A phenylalanine on a loop, beside a helix bearing leucine, methionine and glutamate, marks this site on the ATP-binding subunit of a bacterial leucine/isoleucine/valine transporter. The binder is a nanobody, numbered sequentially rather than by an antibody scheme. All structures and verdicts on binding here are computed predictions, not measurements.

Target sequence: MLKLENVVAGYGRTRILNGVSMNVPSGGLVALLGGNGTGKSTTLKSIVGLVAVQQGQVELNGNAINAVPAEERVAHGLSLVPQGKEVFSAMSVEENLLMGAFHRRRDRKMIAEDLEGIYGRFRRLKERRRVDAGLLSGGERQMLSIGRSLMARPSVLLLDEPSAALAPRVVEEIAEAILNLRSLGLTLLLVEQNVGMALDIADYIYVIRGGRIAYEREVGSGIAMEELQEFYLGAERH

Starting nanobody: DVQLQASGGGSVQAGGSLRLSCVASQNISSFLPVGWYRQVPGSQRERVALILFELILYAGSVEGRFTISRDNAKNSIYLQMNNLKPEDSAVYYCRAVSRTQYWGQGTQVTVSS

The predicted pose of the binder on its target:
């Protein structure tokens, strides 16, 4: 269970989050929707400790983690798939995956088993496992970035705009891959601008605007795509 | 610019041993991964052994017979090869990775029956 309670955060004197509250239930898939500059990435960075929480708290499984240093939060089960699809270009696909297990690097047998599990889920990565990661397509890099984050054995996976700059067919593949991660028992938080993708795979949505939650709804409760898009594109409700 | 100098190859009878050395022109303590590869003419280069943090991986065909190690004080990577077989005959290349990857020039290993 990941919970944000009245989180205020920003950079120096600039407040980006202005009291964000949201719940991500264990085993759930929650989407945080918003345009650029609304606080989506800052929300993720506050959770992983890259941006200081000035007020409120971030809770993981009932425990506040505000004071936990960012480098220790991965050991608490938090893993981030960052925007940008960055890879270690001079390392192979397999070497990139193994880098994800750095914090547990002494557990050689389990790392080998997890690697085989990744290859079972991401067959394209297995096929390309000896290829330098710098030669991968954008979709392949996104899959590698997800796989590398899974090698940390997270309980909570945070995904920062995984569909960004990808063709629609590749977006569908990424969405299916993310949805299938639920069979691992993962708690998933997806930040996105792609409303369609979010509605296809999320249990619950939040819309962030101006650093505040402006809208929230359980998916499947009668939400019209047109209503959500108008709300998402429109400024504040009044 | 990092240069890797591989040495220690040669001819040996089956069952024999060789120790390959790879000396870097500068400190490689921060390089990840480091490893040894081999190539038989007409085939692709294959990974023999790899060090990544405390994780050490071997090709199945050499496990139990080969040992990779590194000595950061000497800027060196080693491959101890025991109980050599004719199928181990190849050119062996060391590799070390930082922001880019570096390869040694290769050292020939020939194992006769």
């Amino acid at each position: 269970m990941l919970k944000l309670e009245n989180v205020v955060a920003g950079y120096g004197r600039t407040r980006i989050l202005n009291g964000v509250s949201m719940n991500v239930p264990s085993g759930g898939l929650v989407a945080l929707l918003g345009g650029n500059g609304t606080g989506k990435s800052t929300t993720l960075k506050s959770i992983v400790g890259l941006v200081a929480v000035q007020q409120g708290q971030v809770e993981l499984n009932g425990n506040a983690i505000n004071a936990v240093p960012a480098e220790e939060r991965v050991a608490h089960g938090l893993s981030l798939v960052p925007q940008g699809k960055e890879v270690f270009s001079a390392m192979s696909v397999e070497e990139n995956l193994l880098m994800g297990a750095f914090h547990r690097r002494r557990d050689r047998k389990m790392i080998a088993e997890d690697l085989e599990g990744i290859y079972g889920r991401f067959r394209r990565l297995k096929e390309r496992r000896r290829v330098d990661a710098g030669l991968l397509s954008g979709g392949e890099r996104q899959m590698l970035s997800i796989g590398r984050s899974l090698m940390a054995r997270p309980s909570v996976l945070l995904l920062d705009e995984p569909s960004a700059a990808l063709a629609p067919r590749v977006v569908e593949e990424i969405a299916e891959a993310i949805l299938n991660l639920r069979s691992l028992g993962l708690t998933l938080l997806l930040v996105e601008q792609n409303v369609g993708m979010a509605l296809d795979i999320a249990d619950y949505i939040y819309v962030i605007r101006g650093g505040r939650i402006a809208y929230e709804r359980e998916v499947g409760s009668g939400i019209a795509m047109e209503e959500l898009q108008e709300f998402y594109l429109g400024a504040e409700r009044h | 610019d990092v240069q890797l100098q591989a040495s220690g190859g040669g001819s040996v009878q089956a069952g024999g041993s060789l120790r390959l050395s790879c000396v870097a022109s500068q400190n490689i303590s921060s390089f990840l991964p480091v490893g040894w590869y081999r190539q038989v003419p007409g085939s692709q280069r294959e990974r023999v052994a790899l060090i990544l943090f405390e994780l050490i991986l071997y090709a199945g065909s050499v496990e139990g017979r080969f040992t990779i190690s590194r000595d950061n004080a000497k800027n060196s990577i080693y491959l101890q090869m025991n109980n050599l077989k004719p199928e181990d005959s190849a050119v062996y290349y060391c590799r070390a990775v930082s922001r880019t990857q570096y390869w040694g020039q290769g050292t020939q290993v020939t194992v006769s029956s």

Problem: Binder Phe53 in CDR2 rests against target Met99, Phe102 and Arg105, and Val97 in CDR3 against target Ala90. What does Phe53Tyr+Val97Ala do?

Solution: The calculation favors this variant, which becomes the best design so far. Tyr53 keeps Phe102 and Arg105, trades Met99 for Leu98, and hydrogen-bonds to the Leu98 backbone. Ala97 only grazes Ala90, which binder Gln101 now packs against. The added hydroxyl may anchor the ring, but neither swap is tested alone.

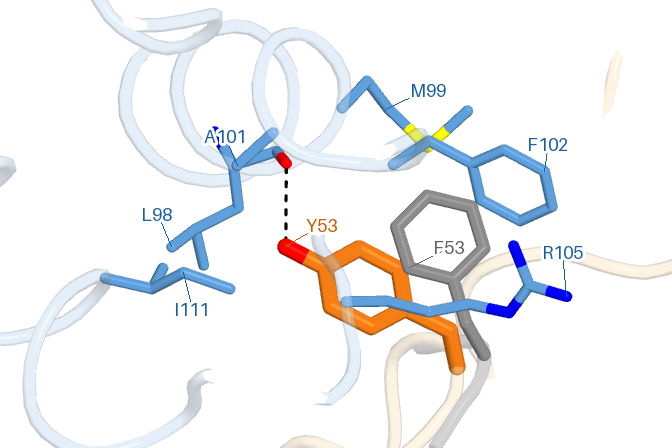
Phe53Tyr beside target Leu98, Met99, Phe102 and Arg105, with the old side chain gray, the new one orange and the target blue. The close-ups each come from a single predicted structure, whose polar contacts are dashed; a bond that most other predictions lack is treated as absent in the text.

Problem: Binder Arg95 in CDR3 forms a salt bridge with target Glu95 and a hydrogen bond to the Ala90 backbone, while binder Thr100 skims Ala90. How does Arg95Asp+Thr100Lys fare?

Solution: It is strongly disfavored and is dropped. No reliable pose emerges. Aspartate would face Glu95 with a like charge, a plausible cause, though Lys100 may contribute.

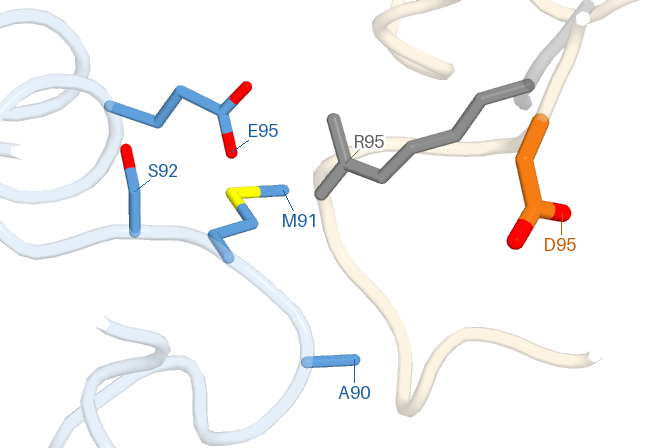
Arg95Asp laid onto the earlier pose, near target Ala90 and Glu95.

Problem: Binder Pro33 in CDR1 sits against target Met91 and Glu95. What follows from Pro33Thr?

Solution: The calculation disfavors it, so proline stays. Thr33 keeps Met91 but loses Glu95. Binder Leu32 gains target Phe88 and Met91, and Tyr53 gains Met99, without making up the difference. Proline's compact, rigid ring probably fits better.

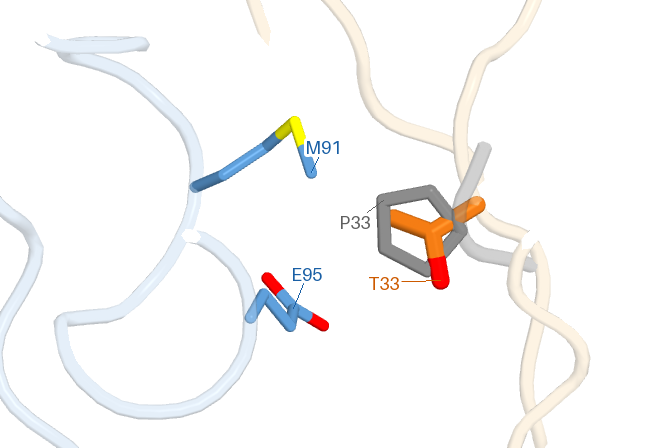
Pro33Thr with target Met91 and Glu95.

Problem: Binder Tyr53 hydrogen-bonds to the target's Leu98 backbone, and Leu55 in CDR2 lies against Leu98 and Arg108. What about Tyr53Phe+Leu55Glu?

Solution: This pair is heavily disfavored and set aside. The model cannot place it with confidence. Phenylalanine gives up the hydrogen bond but is tolerated in the starting design, so suspicion leans toward a charged Glu55 beside nonpolar Leu98.

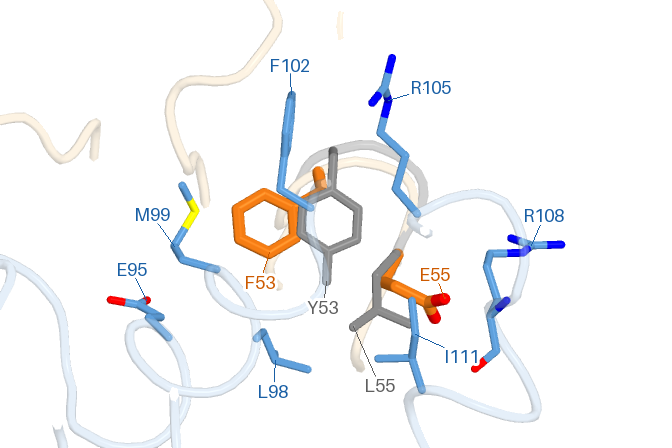
Tyr53Phe+Leu55Glu laid onto the earlier pose, by target Leu98, Phe102, Arg105 and Arg108.

Problem: Target Glu95 meets both binder Leu50 in CDR2, by packing, and binder Arg95, by a salt bridge. How is Leu50Gln+Arg95Leu judged?

Solution: The calculation disfavors it by a wide margin, and both swaps are discarded. Its pose is uncertain. Leucine can supply neither arginine's charge nor its hydrogen bond, though the effect of Gln50 cannot be separated out.

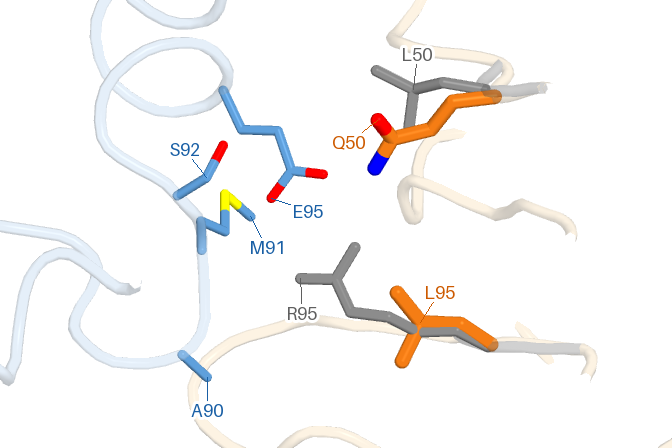
Leu50Gln+Arg95Leu laid onto the earlier pose, around target Ala90 and Glu95.

Problem: The ring of binder Tyr53 lies against target Leu98, Phe102 and Arg105. What happens with Tyr53Arg?

Solution: Arginine is sharply disfavored, and tyrosine remains. No dependable pose is found. The swap removes an aromatic ring and would bring positive charge near Arg105, both likely costs.

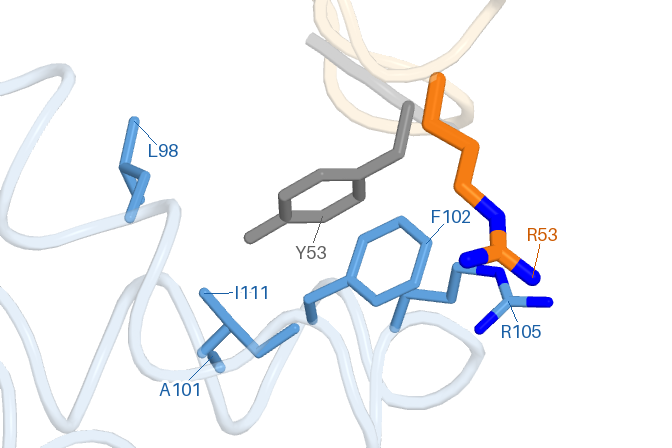
Tyr53Arg laid onto the earlier pose, among target Leu98, Phe102 and Arg105.

Problem: Binder Leu52 in CDR2 contacts target Leu98 and Met99. What does Leu52Ile bring?

Solution: Favored by the calculation, this variant becomes the best design so far. Ile52 keeps both contacts and also reaches target Glu95. Branching closer to the backbone seems to fit the helix surface better while staying hydrophobic.

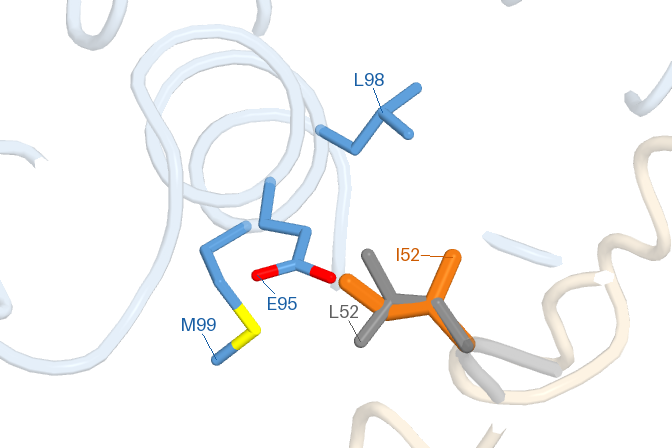
Leu52Ile with target Glu95, Leu98 and Met99.

Problem: Binder Leu50 leans on target Glu95. How does Leu50Val compare?

Solution: It is disfavored, and leucine is kept. Val50 hardly reaches Glu95, probably because it is a carbon shorter.

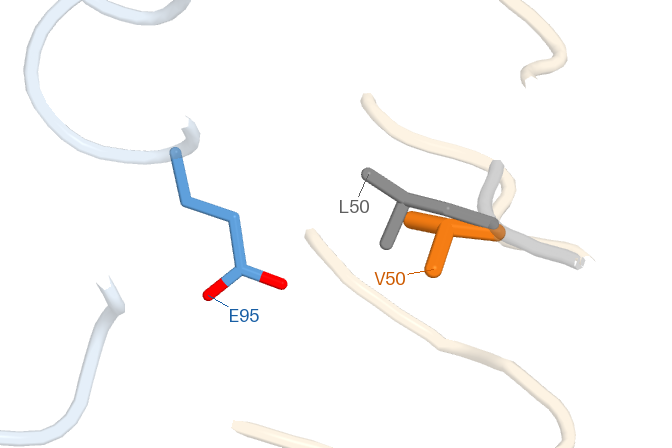
Leu50Val beside target Glu95.

Problem: Binder Leu55 presses on target Leu98 and Arg108, while Ser98 in the binder's CDR3 brushes target Ala90 and Met91. What comes of Leu55Asn+Ser98Gly?

Solution: The calculation strongly disfavors the pair, which goes no further. Asn55 leaves Leu98 and only skims Arg105, Arg108 and Ile111, while Gly98 keeps serine's faint contacts. Binder Phe31 gains target Phe102, but Leu32 loses Met99. Lost packing at position 55 is a likely cause, although glycine could also loosen CDR3.

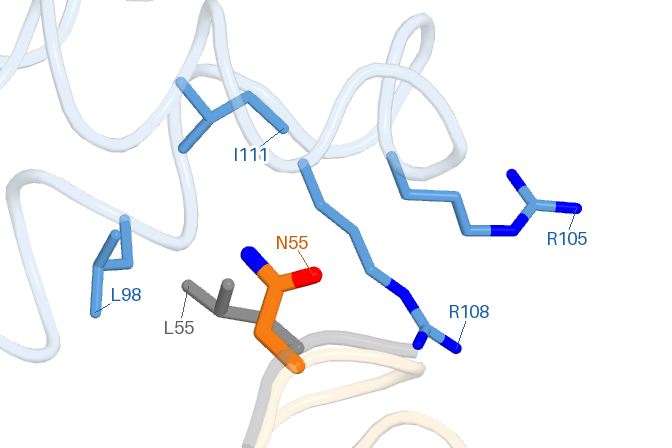
Leu55Asn with target Leu98, Arg105, Arg108 and Ile111.

Problem: Binder Ile52 covers target Glu95, Leu98 and Met99, and Thr100 lightly touches target Ala90. Where does Ile52Ser+Thr100Ile land?

Solution: It is greatly disfavored and left behind. The prediction settles on no clear pose. Small, polar serine would probably leave the hydrophobic patch uncovered, though Ile100 may share the blame.

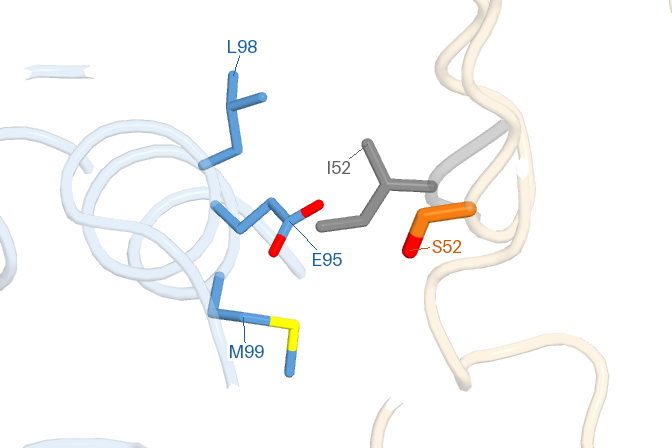
Ile52Ser laid onto the earlier pose, over target Glu95, Leu98 and Met99.

Problem: Binder Pro33 touches target Met91 and Glu95. What is the effect of Pro33Asp?

Solution: The calculation heavily disfavors aspartate, so the best design so far stands. No trustworthy pose results. Besides losing the ring, the swap would put negative charge next to Glu95, perhaps explaining a larger penalty than threonine's.

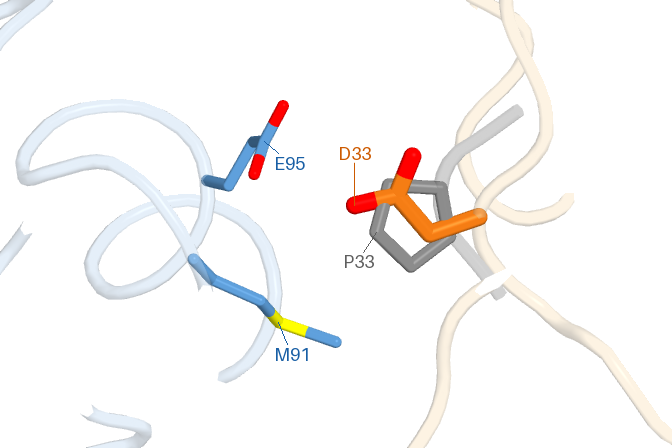
Pro33Asp laid onto the earlier pose, near target Met91 and Glu95.

Problem: Binder Leu32 in CDR1 nestles against target Met99 and Phe102, and Arg95 bonds with target Glu95 and Ala90. How does Leu32Val+Arg95Asn do?

Solution: Strongly disfavored, it is not carried forward. Its placement is unresolved. Both side chains shorten and the salt bridge becomes impossible, so either swap could be responsible.

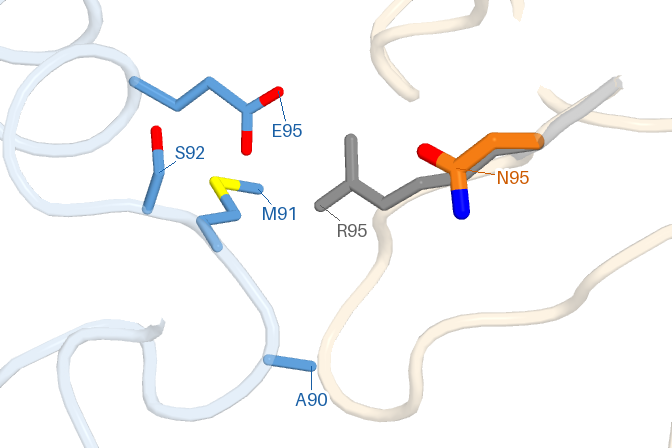
Arg95Asn laid onto the earlier pose, facing target Ala90 and Glu95.

Problem: With binder Pro33 still against target Met91 and Glu95, what does Pro33Leu do?

Solution: Leucine is disfavored by a large margin, and proline is retained. The model offers no convincing pose. Being nonpolar is apparently not enough here: leucine may be too bulky, or the loop may need proline's rigidity.

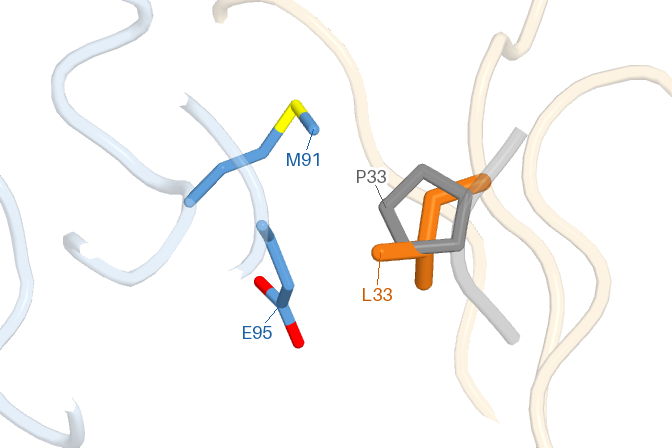
Pro33Leu laid onto the earlier pose, against target Met91 and Glu95.

Problem: Binder Leu55 contacts target Leu98 and Arg108, while Gln101 in CDR3 packs against target Ala90 and hydrogen-bonds to Asp132. What is the verdict on Leu55Ile+Gln101Glu?

Solution: The calculation sharply disfavors it, and neither swap is kept. No pose is credible. Glu101 would likely repel Asp132, and isoleucine may fit differently from leucine, but their effects are not separated.

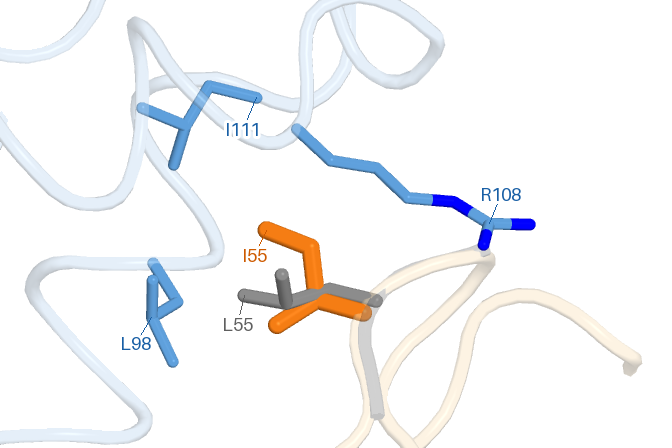
Leu55Ile with target Leu98, Arg108 and Ile111.

The best design overall carries Leu52Ile+Phe53Tyr+Val97Ala. The calculation favors it far above the start, with moderate confidence in the interface.

Final nanobody: DVQLQASGGGSVQAGGSLRLSCVASQNISSFLPVGWYRQVPGSQRERVALIIYELILYAGSVEGRFTISRDNAKNSIYLQMNNLKPEDSAVYYCRAASRTQYWGQGTQVTVSS

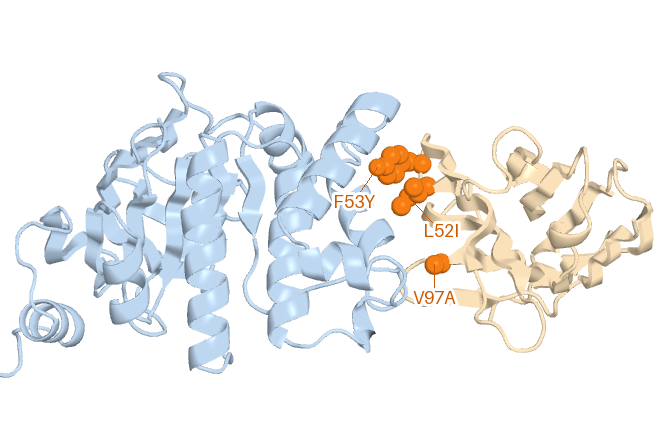
The final complex, with the target pale blue, the binder pale orange and the side chains that differ from the start as orange spheres.

The predictions favor hydrophobic cover over target Leu98, Met99 and Phe102: binder Leu32, Ile52 and Leu55, plus an aromatic ring at 53, where tyrosine also bonds to the target backbone. Around target Glu95 they favor compact Pro33, the reach of Leu50 and the positive charge of Arg95. Binder Arg47 and Glu54 form modelled salt bridges with target Glu94 and Arg105, and Gln101 hydrogen-bonds to Asp132, though none is tested alone.

The predictions argue against replacing Pro33, shortening Leu50 or putting arginine at 53. Less directly, since those swaps come in pairs, they warn against losing Arg95, polar side chains at 52 or 55, and acidic ones facing target Glu95 or Asp132.